# Reshaping a minibinder for an SRPBCC domain protein

A tryptophan on a β-strand marks the binding site on this target, an SRPBCC domain-containing protein from Alphaproteobacteria. The site also takes in a helix and several aspartate-rich loops. The binder is a helical protein of 87 residues.

Target sequence: MTTETTLRLERQISLSPEKCFVLWSDPARVADWWGPRDDTGKPFKAHSVDWDVEKGRRWRIGMTAPDGRVFWQEGEFLHIEESRELRFSFRWIDDGGARGPATTVTVKFEADGPGTRLIFIQSGFVDPETRDSHAGGWKECLDRLVLATQYSQEAAT

Starting binder: MDELEEELLEIAAKNPDDPWVQAYARRYLRMRAFLAYLIEHGGDPEEIEELAQYMRIYLYPFMFLIYQFERRFRDDDDDDDDRRRRR

The predicted pose of the binder on its target:
């Protein structure tokens, strides 16, 4: 029953766990990849990124769709194990401040040779349909994260 | 009228074979029916407002899937039985 309300995604990343963790711990880096793409492939634009990774701190991120619609998300950091695991709560909020149900995101950074196996888990969805609606967005966010690692490596050369 | 509600119901009508879209729309419609019931029977105004707010937020993650869903149907309306047989 609880597995039907849990989302799990994985990505292979050619950065060490320490460098991969920075993509999640540095708000400037989070701003580069946070958000899916629209029907033409244009990315949502993260803004107002209040993301200070420290246990007990609240976070908040706004995203603007290419069509101008604005979406807000917020949560709290629950567990931080540097270069190994990040866990935070996640909920939507509307323009009037109404808060949706909380879920929990766990990100694990497992060494895979010189790279990282990134494991993304979101749990506590109220039903499988809500889990599935989130899967599409996170798949695209994580694809953008992977692309960001590739551009960063290219820029270093 | 809520644009996201209209978009969900249009996609559900156009895709009767898609079990996920049908289930998502059905859950939304059940909440809408319950909201109407609360309003008709003089339900608690705070509960009415809370359900209405939740119904709007329920549609937010669907907005992302609308875009992905539309890309799939825009790009691939042709019959592709060969890909299905290879599974």
């Amino acid at each position: 029953m609880t597995t039907e309300t849990t989302l799990r995604l994985e990505r292979q990343i050619s950065l060490s766990p320490e460098k991969c963790f920075v993509l999640w711990s540095d708000p400037a880096r989070v701003a580069d990849w946070w958000g899916p793409r629209d029907d033409t492939g244009k990315p949502f634009k993260a803004h107002s990124v209040d993301w200070d990774v420290e246990k007990g701190r609240r976070w908040r991120i706004g995203m603007t769709a290419p069509d101008g619609r604005v979406f807000w998300q917020e949560g709290e950091f629950l567990h931080i194990e540097e270069s190994r695991e990040l866990r935070f709560s996640f909920r939507w909020i509307d323009d009037g401040g109404a808060r949706g149900p909380a879920t929990t995101v766990t990100v694990k950074f497992e060494a895979d040779g010189p790279g990282t196996r990134l494991i993304f888990i979101q749990s506590g969805f109220v039903d499988p349909e809500t889990r599935d609606s989130h899967a599409g967005g996170w798949k695209e966010c994580l694809d953008r994260l992977v692309l960001a690692t590739q551009y960063s490596q290219e820029a270093a050369t | 009228m809520d644009e996201l509600e209209e978009e969900l119901l249009e996609i559900a009508a156009k895709n009767p074979d898609d079990p996920w879209v049908q289930a998502y729309a059905r859950r939304y419609l059940r909440m809408r029916a319950f909201l109407a019931y609360l309003i008709e029977h003089g339900g608690d105004p705070e509960e009415i407002e809370e359900l209405a707010q939740y119904m709007r937020i329920y549609l937010y993650p669907f907005m992302f899937l609308i875009y992905q869903f539309e890309r799939r149907f825009r790009d691939d309306d042709d019959d592709d039985d060969d890909r299905r047989r290879r599974r």

Every structure and binding change described here is a computational prediction, not an observation. All substitutions are in the binder.

## W20L and Q68R

Trp20, on binder helix 2, hydrogen-bonds to target Asp132 and rests against Ser133. Gln68, on helix 3, grazes target Gly136 and Glu140. Is the binder worse after W20L and Q68R?

No, it is predicted to bind better, and both are kept. Leu20 lies against target Glu129 and Asp132, while Arg68 brushes target Asp39 and Glu140. Leucine may fit more easily, or arginine may suit its acidic neighbors.

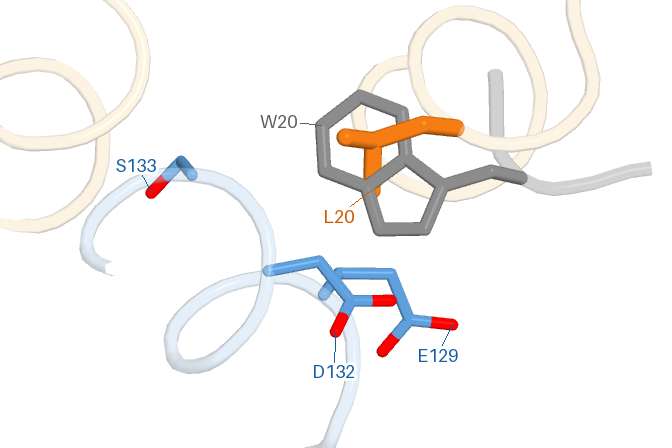
W20L beside target Glu129, Asp132 and Ser133, with the old side chain gray, the new one orange and target residues blue. In every panel, a dashed line is a polar contact in that particular model; only those that persist from model to model count as bonds in the text.

## Y58K and F69N

Tyr58, on helix 3, lightly touches target Asp127 and Thr130. Phe69, in the following loop, grazes target Asp39. Would Y58K and F69N be a gain or a loss?

A large predicted loss against the best design so far. No reliable bound arrangement emerges, so contacts cannot explain it.

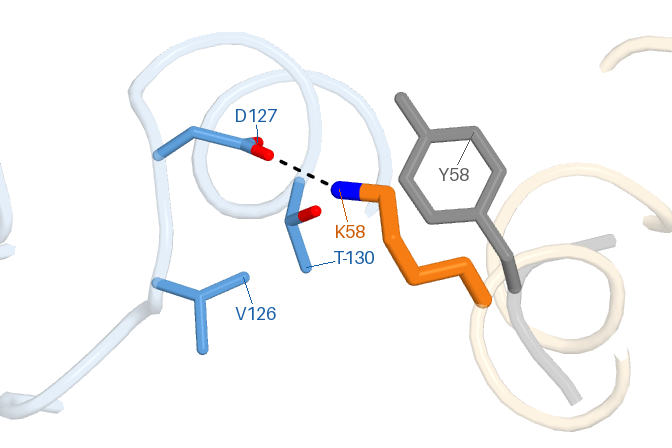
Y58K with target Val126, Asp127 and Thr130.

## Y60N and E70P

Tyr60, on helix 3, lies against target Trp92, Ile93 and Asp94, while the binder's loop residue Glu70 has no lasting contact. Is there any benefit from Y60N and E70P?

None: the pair is a severe predicted liability. The binder cannot be placed with confidence, perhaps because asparagine cannot replace the ring's broad surface.

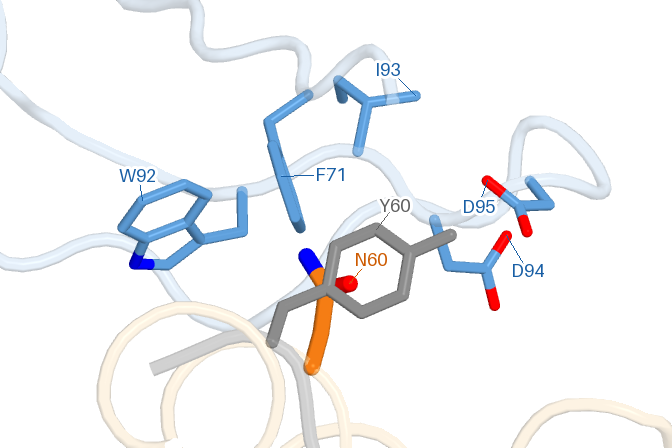
Y60N with target Phe71, Trp92, Ile93, Asp94 and Asp95.

## I57V and F69N

Ile57, on helix 3, nestles against target Asp94, Ala98, Arg99 and Gly100, and binder Phe69 skims target Asp39. What do I57V and F69N do to affinity?

They reduce it in the model. Val57 loses target Arg99, and Asn69 finds no steady partner. Binder Arg71 and Arg72 also lose polar contacts, which may contribute.

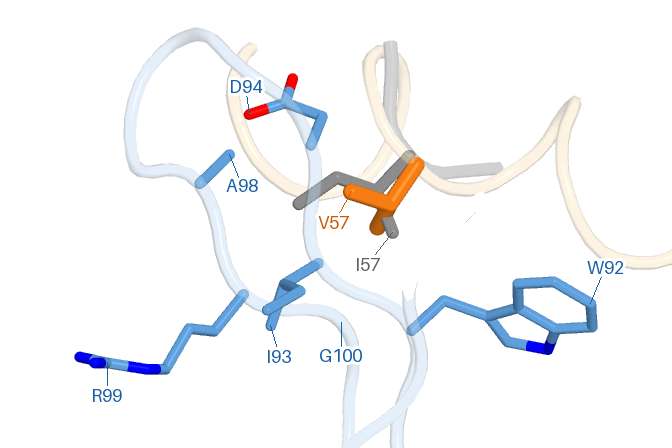
I57V with target Trp92, Asp94, Ala98, Arg99 and Gly100.

## L65Y and R71G

Leu65, on helix 3, just reaches target Ser133. The binder's loop residue Arg71 touches target Asp39 and forms a salt bridge with Asp67. Do L65Y and R71G make a worse binder than the best design so far?

Yes, it is expected to bind worse. Tyr65 settles against target Ser133 and Gly71 makes a backbone hydrogen bond to target Asp39, but these may not repay the lost salt bridge.

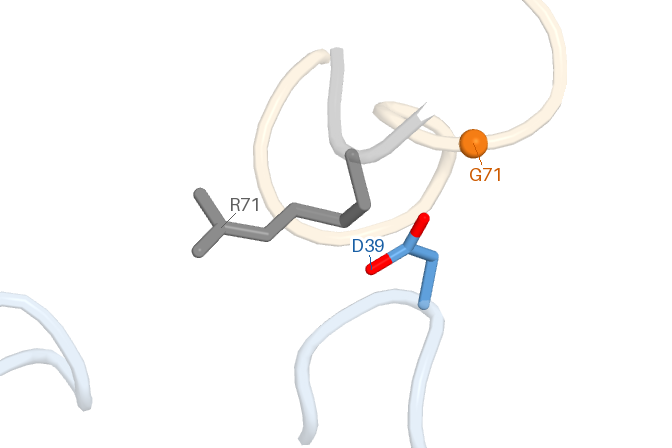
R71G near target Asp39, with the old binder laid onto the new pose.

## F64I and R71H

Phe64, on helix 3, sits among target Pro36, Phe44, Met63, Trp92 and Gly137, and binder Arg71 still pairs with target Asp67. Would F64I and R71H be a gain or a loss?

A computed loss. Ile64 only grazes target Pro36 and Gly137, and His71 scarcely reaches target Asp39. Both the vacated hydrophobic patch and the broken salt bridge could matter.

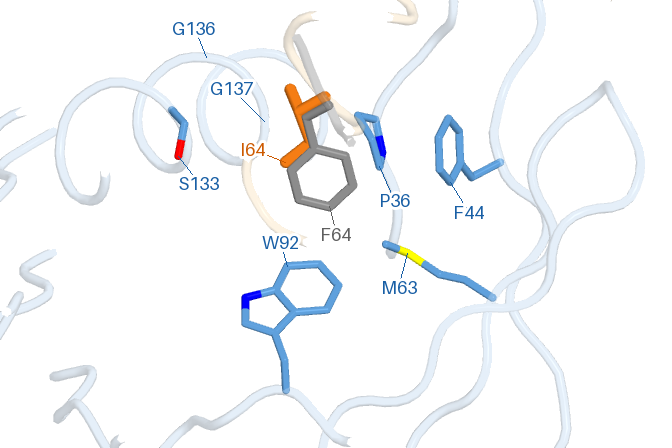
F64I with target Pro36, Phe44, Met63, Trp92 and Gly137.

## M63D and R68E

On helix 3, binder Met63 leans on target Arg69 and Phe71, while Arg68 brushes target Asp39 and Glu140. Is there any benefit from M63D and R68E?

None: predicted binding is far worse, with no dependable pose. Placing carboxylates beside an aromatic ring and near other acids is a plausible cause.

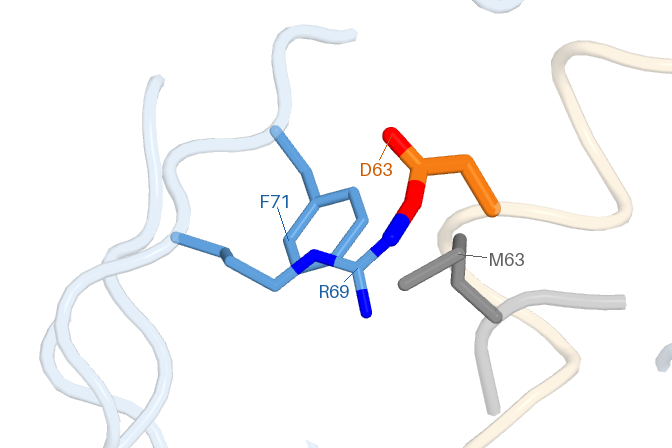
M63D with target Arg69 and Phe71.

## F69N and E70P

In the binder's loop, Phe69 skims target Asp39 and Glu70 has no steady partner. What do F69N and E70P do to affinity?

They raise predicted affinity, and both are kept. Asn69 makes no lasting contact, but Pro70 rests on target Asp39, and binder Tyr60 regains target Phe71. Proline may steady the turn out of helix 3.

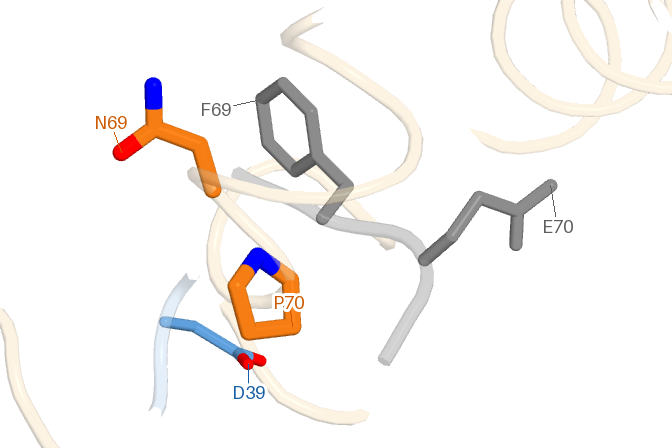
F69N and E70P beside target Asp39.

## Y60N and F73L

Binder Tyr60 now touches target Phe71, Trp92 and Asp94, while Phe73, in the binder's loop, has no stable contact. Is the binder worse after Y60N and F73L?

Yes, far worse in the model. Asn60 retains only target Trp92 and Leu73 remains unengaged, suggesting that the missing tyrosine ring is the main cost.

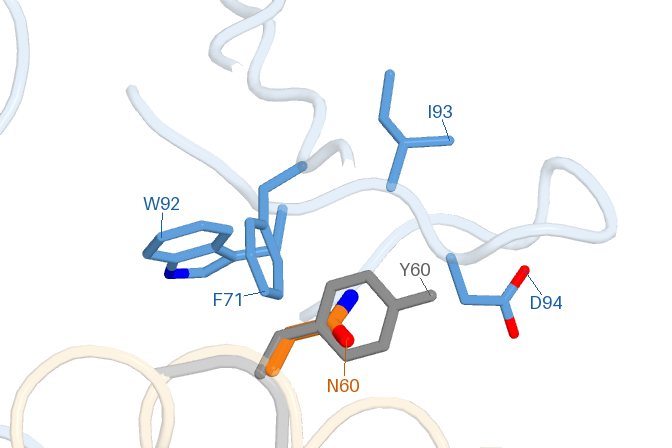
Y60N with target Phe71, Trp92, Ile93 and Asp94.

## Y24F and Y60N

Tyr24, on helix 2, grazes target Glu129, and binder Tyr60 spans target Phe71, Trp92 and Asp94. Would Y24F and Y60N be a gain or a loss?

A large predicted loss. Phe24 meets target Glu129 more fully, but Asn60 keeps only target Trp92 and the binder shifts, as though it has lost an anchor.

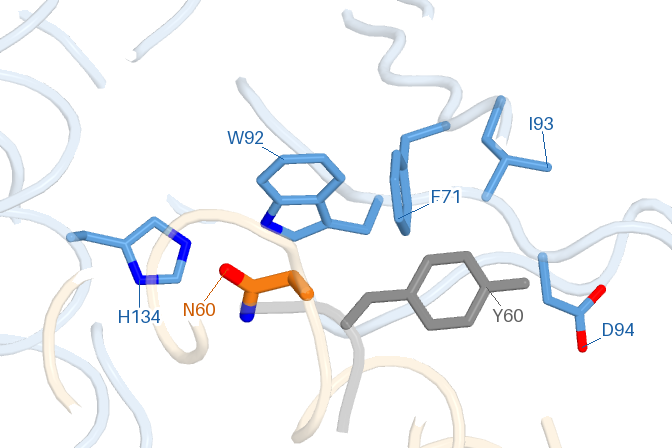
Y60N with target Phe71, Trp92, Ile93, Asp94 and His134.

## Y54F and Y60H

Tyr54, on helix 3, rests on target Pro101, and binder Tyr60 occupies its usual patch. Is there any benefit from Y54F and Y60H?

None: they are a major computed liability. Phe54 keeps target Pro101, while His60 holds target Trp92 and Asp94 but loses Phe71. A smaller, more polar ring may be inadequate, though the contacts hardly explain so large a drop.

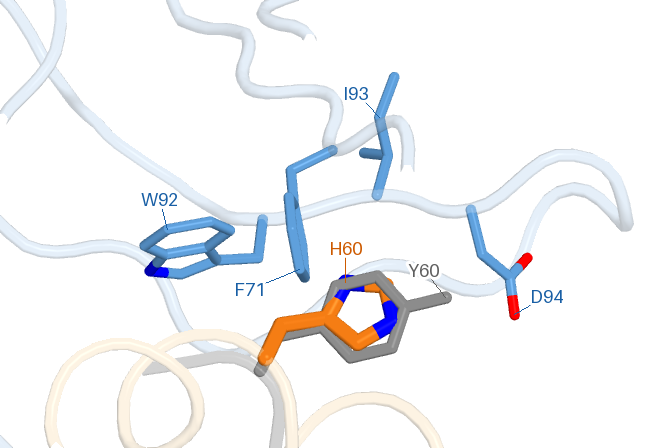
Y60H with target Phe71, Trp92, Ile93 and Asp94.

## Y58K and Y60N

Binder Tyr58 skims target Asp127, Glu129 and Thr130, while Tyr60 covers target Phe71, Trp92 and Asp94. What do Y58K and Y60N do to affinity?

They sharply reduce predicted affinity. No convincing complex forms, possibly because helix 3 loses too much aromatic surface.

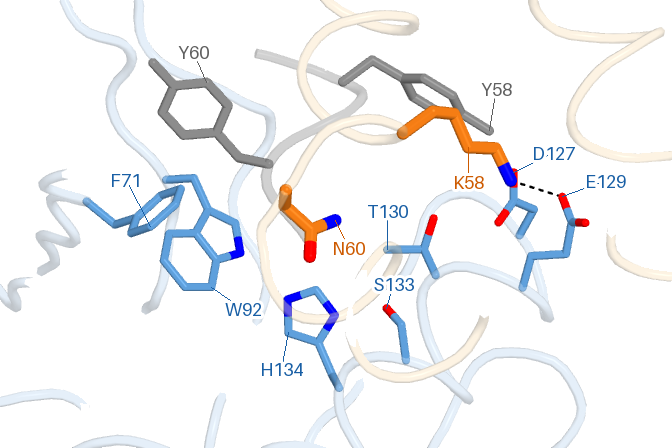
Y60N and Y58K with target Phe71, Trp92, Asp127, Glu129 and Thr130.

## I57V and P61Q

Binder Ile57 touches target Trp92, Ile93, Asp94, Arg99 and Gly100. Pro61, a helical turn along, meets target Trp92, Thr130 and His134, with a backbone hydrogen bond to Ser133. Is the binder worse after I57V and P61Q?

No, it is predicted to bind about the same, and neither is kept. Val57 touches target Ala98, Arg99 and Gly100, and Gln61 only target Trp92. New contacts from binder Tyr54 to target Val126 and Asp127 may offset the losses.

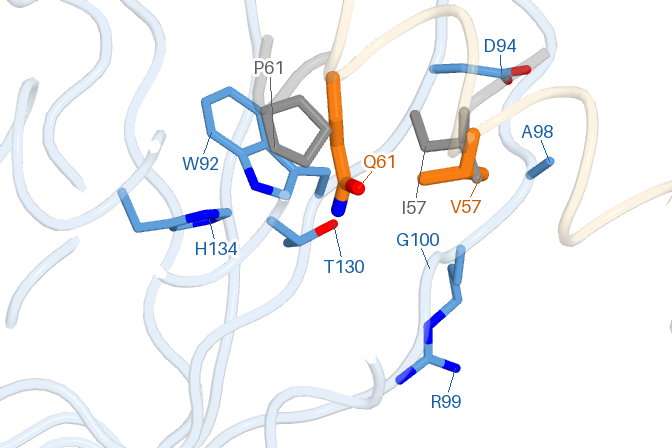
I57V and P61Q with target Trp92, Asp94, Ala98, Arg99, Gly100, Thr130 and His134.

## L4D and Y67A

Leu4, on helix 1, just reaches target Arg69. Tyr67, on helix 3, touches target Asp38, Phe44 and Ala65 and hydrogen-bonds to Asp39, Asp67 and Arg69. Would L4D and Y67A be a gain or a loss?

A predicted gain, and both are kept. Asp4 replaces binder Glu7 in a salt bridge with target Arg69, and Ala67 sits against target Phe44 and Phe71. The new charge pair may help, or alanine may let the helix settle closer.

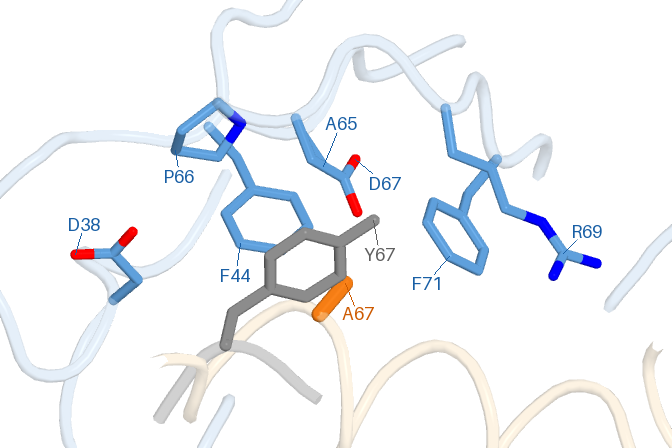
Y67A with target Asp38, Phe44, Ala65, Asp67, Arg69 and Phe71.

## Y24F and P61E

Binder Tyr24 now rests on target Glu129, and Pro61 on target Trp92 and His134. Is there any benefit from Y24F and P61E?

Yes, a predicted benefit, and both are kept. Phe24 spreads across target Glu129, Thr130 and Ser133, while Glu61 hydrogen-bonds to target Trp92 and His134. A carboxylate suits those rings' NH groups, and removing proline may relax the helix, but either substitution could supply the gain.

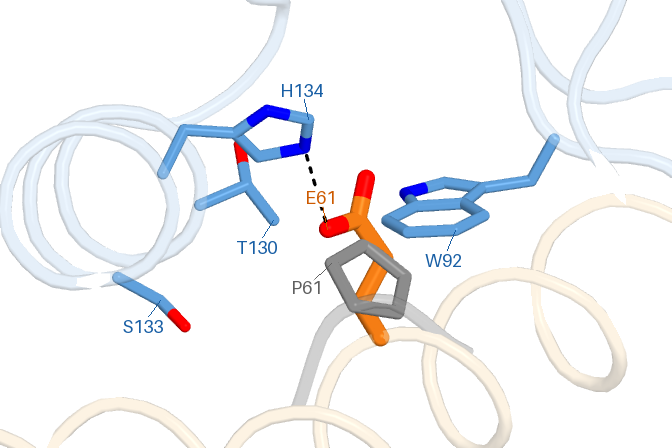
P61E with target Trp92, Thr130, Ser133 and His134.

## Y54A and R71G

Binder Tyr54 touches target Pro101 and Val126 and hydrogen-bonds to Asp127. Binder Arg71 now engages target Asp39 and Thr40. What do Y54A and R71G do to affinity?

They leave modelled affinity about the same, and neither is kept. Ala54 loses steady contact, while Gly71 retains a backbone hydrogen bond to target Asp39. The contacts do not explain why so much trimming is tolerated.

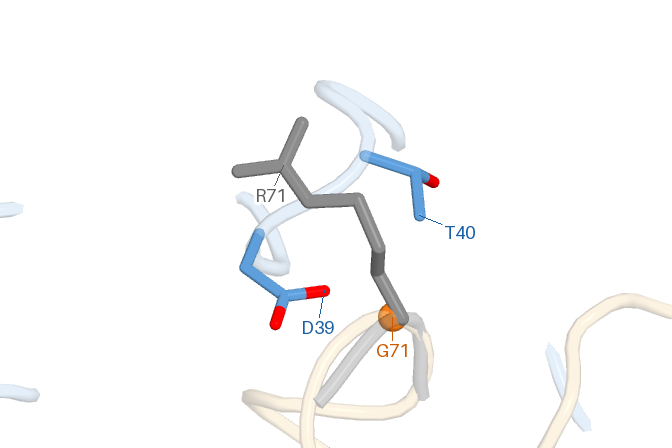
R71G with target Asp39 and Thr40.

## A23N and R56V

Ala23, on helix 2, touches target Glu129, and Arg56, on helix 3, forms a salt bridge with target Asp94. Is the binder worse after A23N and R56V?

Yes, it is expected to bind worse. Asn23 adds a hydrogen bond to target Glu129, but Val56 scarcely reaches target Asp94. The lost salt bridge probably outweighs the new bond.

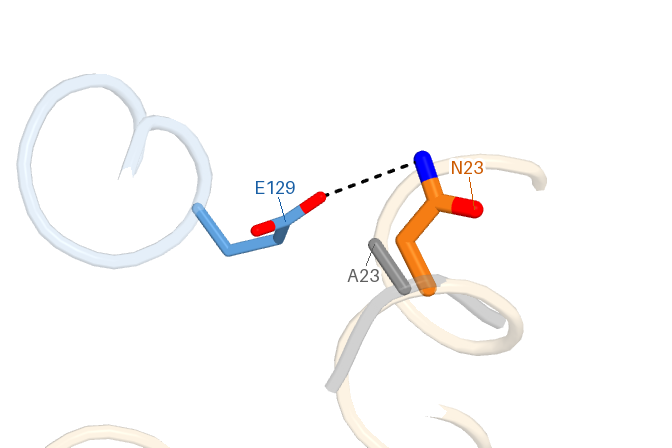
A23N beside target Glu129.

## The final design

The best design overall carries L4D, W20L, Y24F, P61E, Y67A, Q68R, F69N and E70P. It is predicted to bind far better than the start, with a confidently modelled interface.

Final sequence: MDEDEEELLEIAAKNPDDPLVQAFARRYLRMRAFLAYLIEHGGDPEEIEELAQYMRIYLYEFMFLIARNPRRFRDDDDDDDDRRRRR

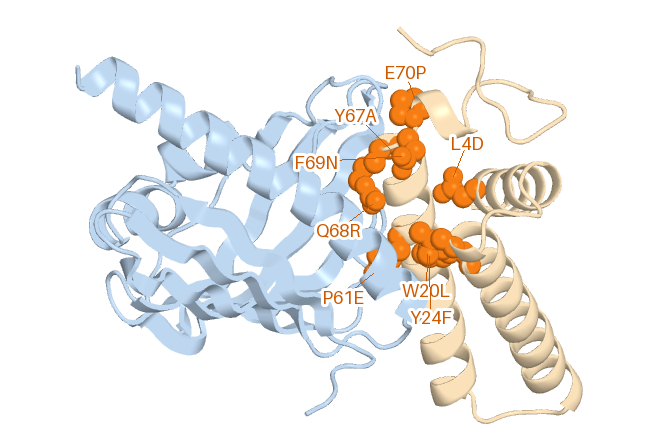
The final complex, with the target pale blue, the binder pale orange and side chains that differ from the start as orange spheres.

## What this target wants

The predictions favor an interface carried by binder helix 3, with large aromatics at positions 60 and 64 against target Phe71, Trp92 and their neighbors. Around these they favor binder Arg56 opposite target Asp94, hydrophobic Ile57 and Met63, a hydrogen-bond acceptor in Glu61, a small Ala67 and a long, basic Arg68.

On helix 2, Leu20, Phe24 and Arg27 cover the area around target Glu129, while the binder's loop meets target Asp38 and Asp39 through Pro70 and backbone hydrogen bonds.

The predictions disfavor asparagine or histidine at binder position 60 most consistently. Designs with lysine at 58, acids at 63 and 68, isoleucine at 64 or valine at 56 also fare poorly. Because the substitutions come in pairs, each preference at a single position remains an inference.